Mutations in a minibinder designed against a HicA family toxin

The target was a type II toxin-antitoxin system HicA family toxin from an unclassified Acidovorax.

Target sequence: MKHCRLAFKQLKEELPELQITRLRQKKHLVYELRLGDVVRHLAVSVSPKNYDHATIRVVREAKQLLGITK

Starting minibinder sequence: QLLLLTKKELLAAMKKYLSPEVLRAMKKEFMKILKAKGGKALTVDDYSDIFDAADPYVSEEMYDDFMAIETAAVNLLFNGEDLTDDMYEFFKNF

Predicted starting complex, target first:
């Protein structure tokens, strides 16, 4: 799941205290994203239709879930 | 964006953004799981299985909305919401 690895590498670089835990692994993954007291969950496909887009989408959606606007 | 929604907004998003083909696949798996649960509430794993079952019918165009809707459902469940009755009423009328 290269797109997840690349996205979470970028997220950890931008948000060093972000904790990422995988809760489910089938066709769809569920990750727990913890930043301080904020806990959110993100669903990600193991086989996205477009891998480059999927990486960008995961980073964007994780930030939106955590309330980060930049 | 469709990442954090109320239950009402989630159902509206499913109706608005998901094709009938995707919704039919989700309904089929939902009803199967609901029957197997014997009256117990569906879990995050159950909903993830429902979205997994519909995955083959999702176009590249619909993909982002489909996954964002799953994310919205999952966040509602982890926030303590129970979607079972709302989903039954939604799919029963579909």
């Amino acid at each position: 799941m290269k797109h997840c690895r690349l996205a979470f590498k970028q997220l950890k670089e931008e948000l060093p205290e972000l904790q990422i835990t995988r809760l489910r692994q089938k066709k769809h993954l569920v990750y727990e994203l913890r930043l301080g007291d904020v806990v959110r969950h993100l669903a990600v496909s193991v086989s996205p239709k477009n891998y480059d887009h999927a990486t960008i989408r995961v980073v964007r959606e994780a930030k939106q879930l955590l309330g980060i606007t930049k | 964006q469709l990442l954090l929604l109320t239950k009402k907004e989630l159902l509206a998003a499913m109706k608005k953004y998901l094709s009938p083909e995707v919704l039919r696949a989700m309904k089929k798996e939902f009803m199967k799981i609901l029957k197997a649960k014997g009256g117990k509430a569906l879990t995050v794993d159950d909903y993830s299985d429902i979205f997994d079952a519909a995955d083959p019918y999702v176009s590249e165009e619909m993909y982002d909305d489909f996954m964002a809707i799953e994310t919205a459902a999952v966040n509602l469940l982890f926030n303590g919401e129970d979607l079972t009755d709302d989903m039954y009423e939604f799919f029963k009328n579909f």

All structures and binding effects described here are model predictions, and experiments might show otherwise.

Trial 1. When Met67→Ala was introduced into the starting design, the first incumbent, predicted binding declined sharply. Met67, in the binder's fourth helix, had lain against target His28 and the strand formed by Ala43, Val44 and Ser45. Alanine only grazed target Arg57, and binder Ser48 lost its hydrogen bond to target Arg24. A methyl group was presumably too short to cover the surface that methionine had buried, and the mutation was discarded.

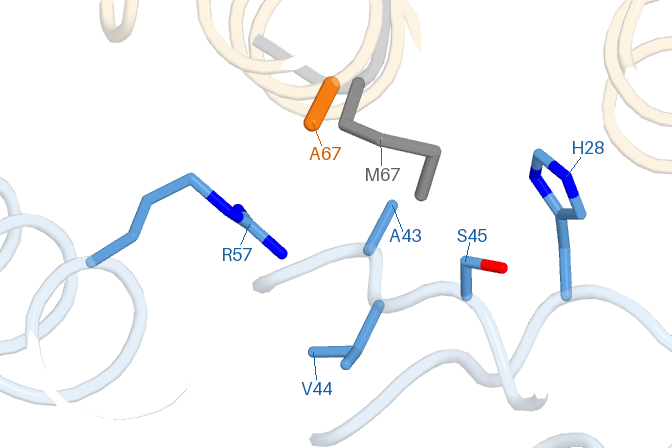
Met67→Ala near target His28, Ala43, Val44, Ser45 and Arg57, with the old side chain gray, the new one orange and target residues blue. Here and below, any dashes link polar atoms that lie close in one sampled model; some don't hold up in repeat predictions, and the text doesn't count them.

Trial 2. For Val74→Ile, predicted binding improved relative to the incumbent. Further along the fourth helix, isoleucine touched the same target strand residues as valine, Val30 and His41. With no new partner, the gain may have come from the extra carbon filling this largely nonpolar patch more snugly. The variant became the incumbent.

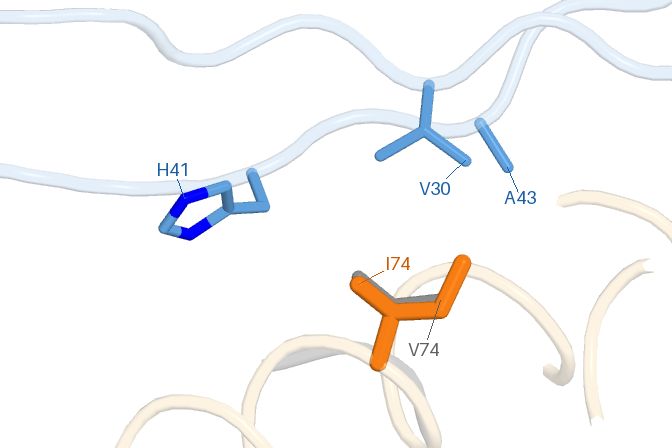
Val74→Ile with target Val30, His41 and Ala43.

Trial 3. Ala68→Glu together with Phe78→Trp was judged likely to be highly detrimental to binding. In the incumbent's fourth helix, Ala68 had just reached target Glu61, while Phe78 rested against target Leu23 and His41. The variant could not be placed reliably on the target. Repulsion between glutamates and crowding by the larger indole ring were both plausible, but could not be separated. Neither mutation was kept.

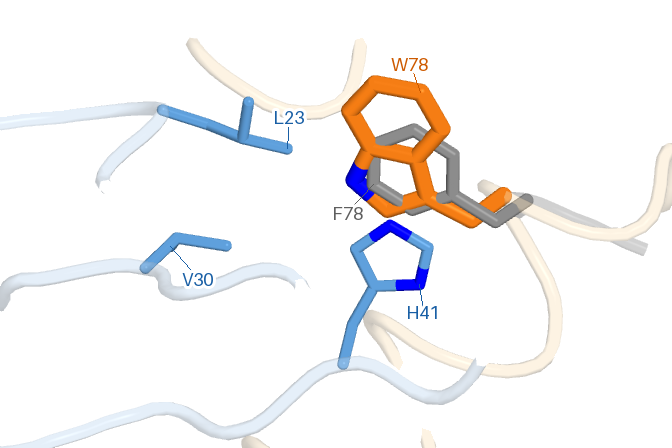
Phe78→Trp, superposed on the earlier design's pose, with target Leu23, Val30 and His41.

Trial 4. When Asn75→Gln was introduced, modelled binding fell steeply. Asn75, in the fourth helix, had touched target His41 and hydrogen-bonded to its backbone. Glutamine kept that bond but leaned against target Arg40, while binder Leu4 lost contact with Arg40 and binder Ile74 with His41. The longer side chain apparently reached the backbone only at the expense of neighbouring packing, so asparagine stayed.

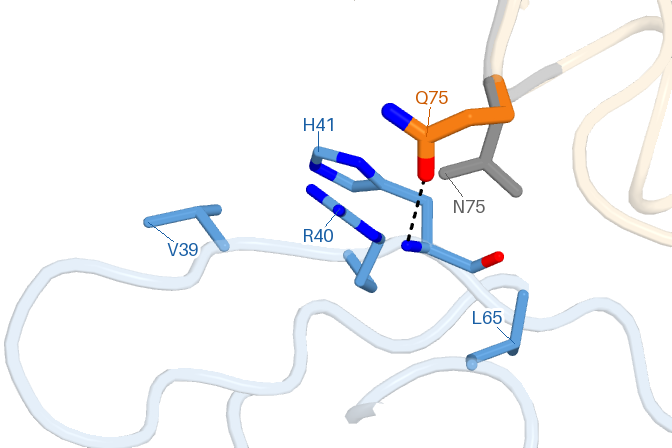
Asn75→Gln with target Val39, Arg40, His41 and Leu65.

Trial 5. With Phe78→Leu, predicted binding deteriorated greatly. The phenylalanine contacts with target Leu23 and His41 could not be compared with those of leucine, because the variant had no dependable binding arrangement. Leucine is also hydrophobic, which suggested that this site needed the reach or flat face of an aromatic ring as well. The incumbent stood.

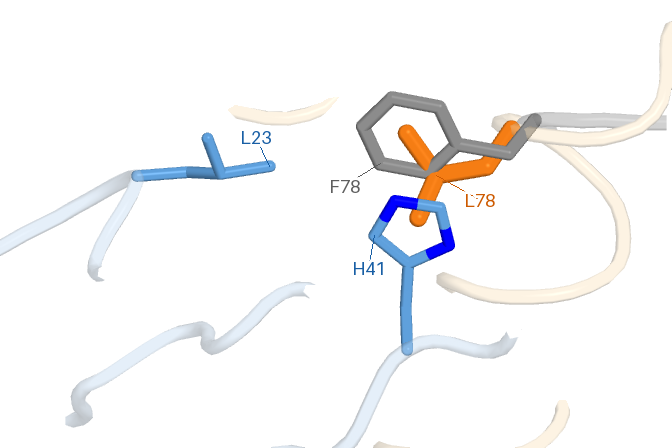
Phe78→Leu, superposed on the earlier design's pose, with target Leu23 and His41.

Trial 6. Leu4→His combined with Asp52→Pro was predicted to be roughly neutral for binding. In the binder's N-terminal loop, histidine preserved leucine's contacts with target Arg40 and Leu65. In the third helix, proline still touched target Lys27 and His28, but gave up aspartate's salt bridge to target Arg24 and its hydrogen bonds to His28. Binder Asp45 and Asp55 gained packing with Arg24 and His28, respectively, although Asp45 lost a salt bridge to target Lys26. The contacts did not readily explain why these losses, and a proline within a helix, cost so little. The pair was not adopted.

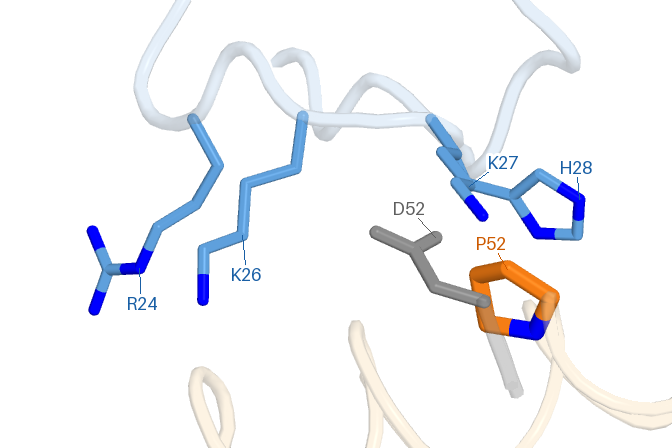
Asp52→Pro with target Arg24, Lys26, Lys27 and His28.

Trial 7. When Leu3→Lys was introduced, predicted binding weakened markedly. From the N-terminal loop, Leu3 had nestled against Glu61, Gln64 and Leu65 of a target helix. Lysine made no lasting contact, despite the nearby glutamate, and binder Leu4 and Thr71 lost their packing with target Leu65 and Leu42, respectively. A new salt bridge from binder Asp55 to target Lys49 did not compensate. Leu3 appeared to be a hydrophobic anchor and was retained.

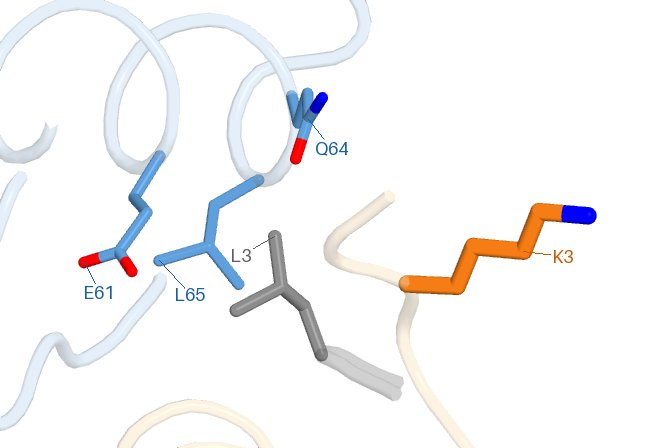
Leu3→Lys with target Glu61, Gln64 and Leu65.

Trial 8. For Ala68→Val, computed binding deteriorated relative to the incumbent. Valine, like alanine, only brushed target Glu61, so the contacts offered no explanation. Its branched side chain may have suited the binder's helix less well while offering nothing to a charged neighbour. The mutation was dropped.

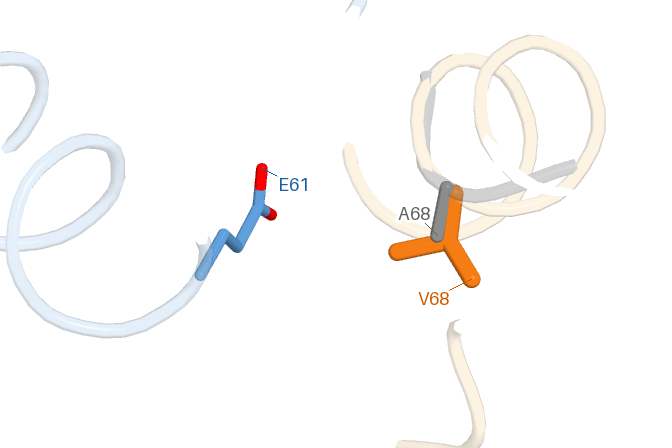
Ala68→Val with target Glu61.

Trial 9. Val58→Gln was predicted to be detrimental to binding. In the loop before the fourth helix, the backbone of Val58 had hydrogen-bonded to target Lys49, whereas glutamine scarcely reached that residue. Binder Tyr63 also lost contact with Lys49, and binder Asp52 lost a hydrogen bond to target His28. Because the bond at position 58 came from the backbone, valine probably helped indirectly, by holding the loop in shape. It was left in place.

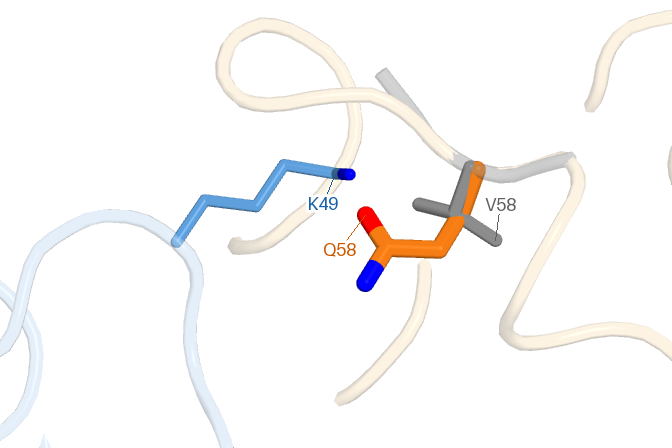
Val58→Gln with target Lys49.

Trial 10. When Leu4→Met was introduced, predicted binding held steady. Methionine lay against target Arg40 and Leu65, as leucine and histidine had. This loop position thus seemed to accept varied side chains of moderate to large size. With no clear gain, the incumbent was unchanged.

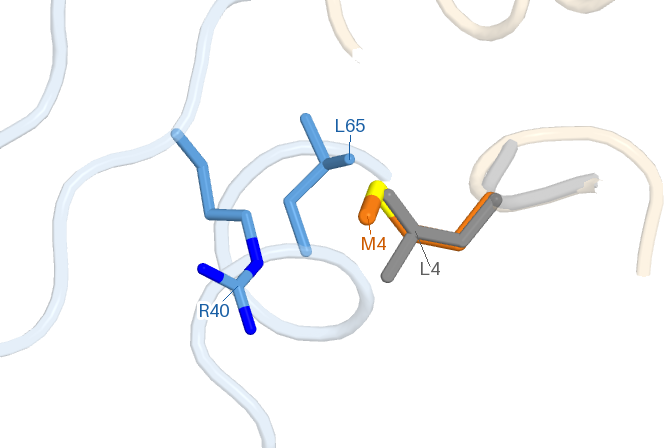
Leu4→Met with target Arg40 and Leu65.

Trial 11. With Gln1→Ser and Tyr63→Phe together, modelled binding improved. At the N-terminus, serine was as marginal to target Gln64 as glutamine had been. In the fourth helix, phenylalanine kept tyrosine's contacts with target Ser45, Pro48, Lys49 and Arg57, suggesting that the ring sufficed without a hydroxyl. Binder Asp55 also gained packing against target His28. Neither mutation could be credited alone, and both entered the incumbent.

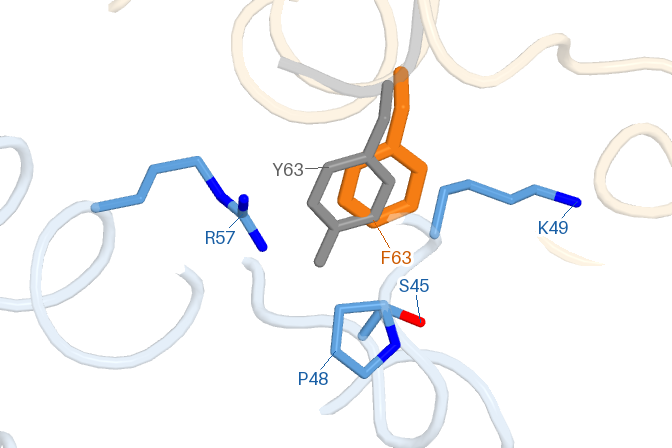
Tyr63→Phe with target Ser45, Pro48, Lys49 and Arg57.

Trial 12. Asp55→Glu paired with Met67→Tyr was expected to be severely detrimental to binding. Asp55, in the third helix, had touched and hydrogen-bonded to target His28, but glutamate merely skimmed target Ser45. Tyrosine retained methionine's contacts with target His28, Ala43 and Ser45 but not Val44. Binder Asp52 and Phe66 also lost interactions with His28, and binder Val58 lost its bond to target Lys49. Either larger side chain could have disturbed the fit around His28, and both were rejected.

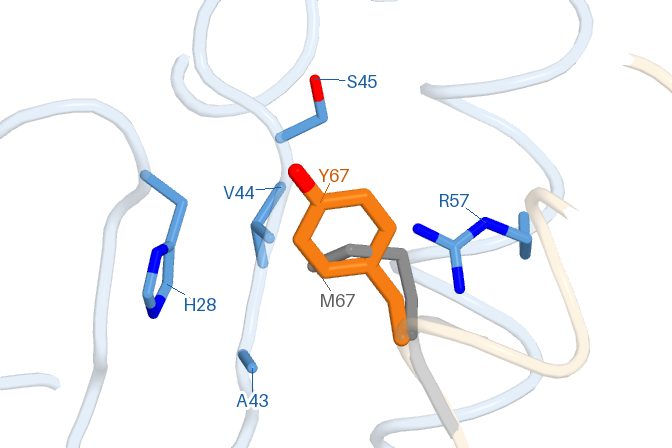
Met67→Tyr with target His28, Ala43, Val44, Ser45 and Arg57.

Trial 13. When Ser48→Glu was introduced, predicted binding dropped substantially. Ser48, in the third helix, had rested against target Arg24. Glutamate formed a salt bridge with Arg24 and hydrogen-bonded to the side chain and backbone of target His28. However, binder Asp52 lost its packing and side-chain hydrogen bond with His28, and binder Val58 lost its bond to target Lys49. The new acid seemed to compete with Asp52 and shift the binder, outweighing its own favorable contacts. Serine was kept.

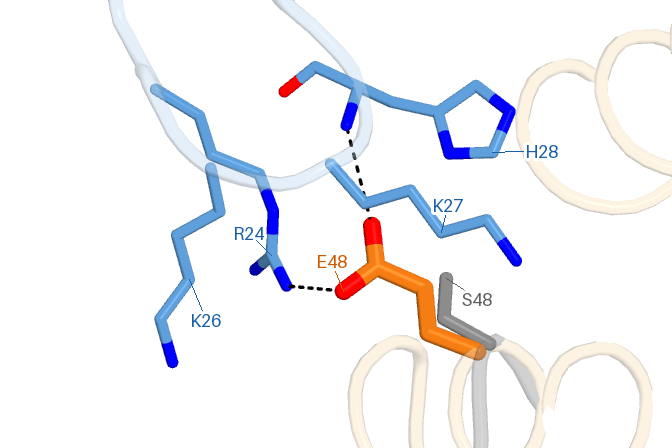
Ser48→Glu, with the old binder superposed on the new pose, beside target Arg24, Lys26, Lys27 and His28.

Trial 14. For binder Val44→Ile, computed binding persisted essentially unchanged. In the third helix, valine had packed against target Val30, which isoleucine only grazed, and binder Phe78 exchanged target Leu23 for Val39. The contact from position 44 therefore seemed to contribute little. The mutation was not carried forward.

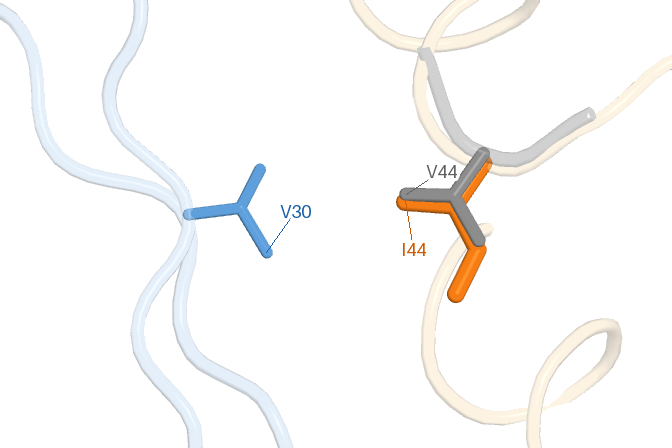
Binder Val44→Ile with target Val30.

Trial 15. Binder Val44→Ala together with Phe78→Tyr was predicted to be beneficial for binding. Alanine had no persistent target contact, while tyrosine kept the aromatic packing against target Leu23 and His41, with no hydrogen bond to the target evident. Binder Ile74 additionally reached target Ala43. Trimming position 44 may have let the fourth helix settle closer, but neither mutation was tested alone. The variant became the incumbent.

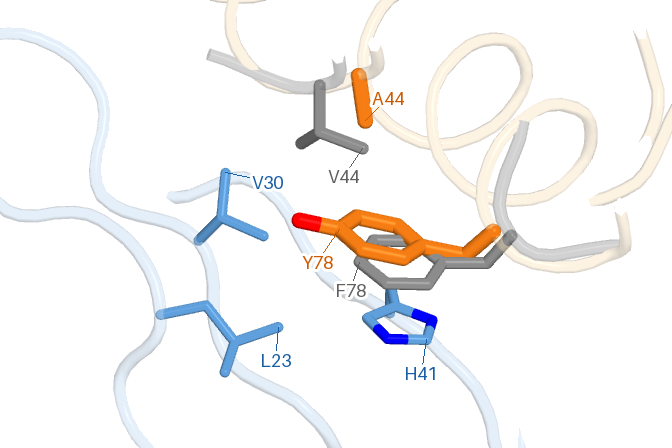
Binder Phe78→Tyr and Val44→Ala with target Leu23, Val30 and His41.

Trial 16. When Asn75→Leu was introduced, predicted binding declined heavily. No trustworthy complex was obtained. Leucine resembles asparagine in shape, but its side chain cannot hydrogen-bond to the backbone of target His41. Together with the glutamine result, this suggested that the site needed both an amide and a short reach. The mutation was discarded.

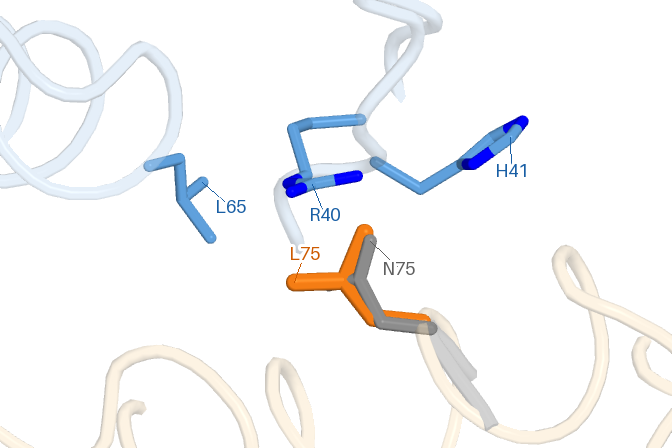
Asn75→Leu, superposed on the earlier design's pose, with target Arg40, His41 and Leu65.

Trial 17. With Ala68→Asn, modelled binding remained about the same. Where alanine had hardly reached target Glu61, asparagine packed against it and hydrogen-bonded to it and to target Arg57. Meanwhile, the salt bridge from binder Asp64 moved from Arg57 to target Arg60, and binder Asp52 lost a hydrogen bond to target His28. These and smaller shifts apparently cancelled out, and the incumbent stood.

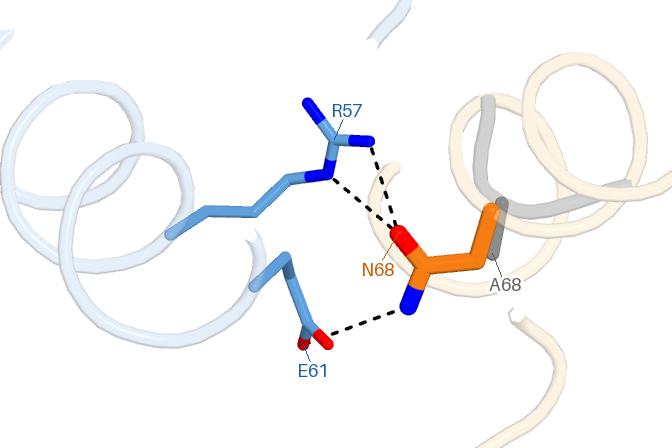
Ala68→Asn with target Arg57 and Glu61.

The best design overall was that of trial 15, carrying Gln1→Ser, Val44→Ala, Tyr63→Phe, Val74→Ile and Phe78→Tyr. Its interface was modelled with confidence, and it was predicted to bind far better than the starting design.

Final sequence: SLLLLTKKELLAAMKKYLSPEVLRAMKKEFMKILKAKGGKALTADDYSDIFDAADPYVSEEMFDDFMAIETAAINLLYNGEDLTDDMYEFFKNF

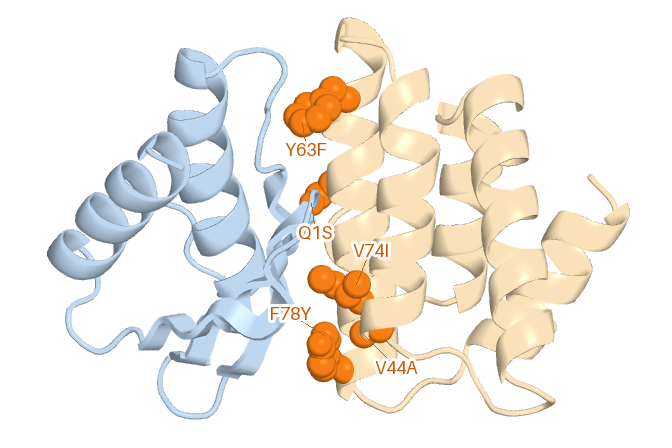
The final complex, with the target pale blue, the binder pale orange and side chains that differ from the start shown as orange spheres.

The predictions favored a binder whose fourth helix fitted closely along the target's strands. This meant a long, flexible methionine at position 67 against target His28 and Ala43 to Ser45, isoleucine at 74 over target Val30 and His41, and asparagine at 75 bonded to the His41 backbone. Phenylalanine or tyrosine suited position 63, beside target Pro48 and Lys49, and position 78, beside target Leu23 and His41. Outside that helix, the predictions favored leucine at 3 against the target helix bearing Leu65, and valine in the loop at 58.

Acidic binder residues complemented the target's basic surface, with Asp45, Asp49 and Asp52 near target Arg24 and Asp64 at target Arg57. Of these, only Asp52 was mutated, and its replacement was tolerated in a double mutant. Positions 4 and 44 were permissive, and position 68 accepted alanine or asparagine.

The predictions argued against alanine at 67, leucine at 78, lysine at 3, glutamine at 58, valine at 68, glutamate at 48, and glutamine or leucine at 75. Glutamate at 55 or 68, tyrosine at 67 and tryptophan at 78 were suspect, but were tested only in pairs. Overall, the models favored small refinements of existing packing over new polar contacts that displaced their neighbours.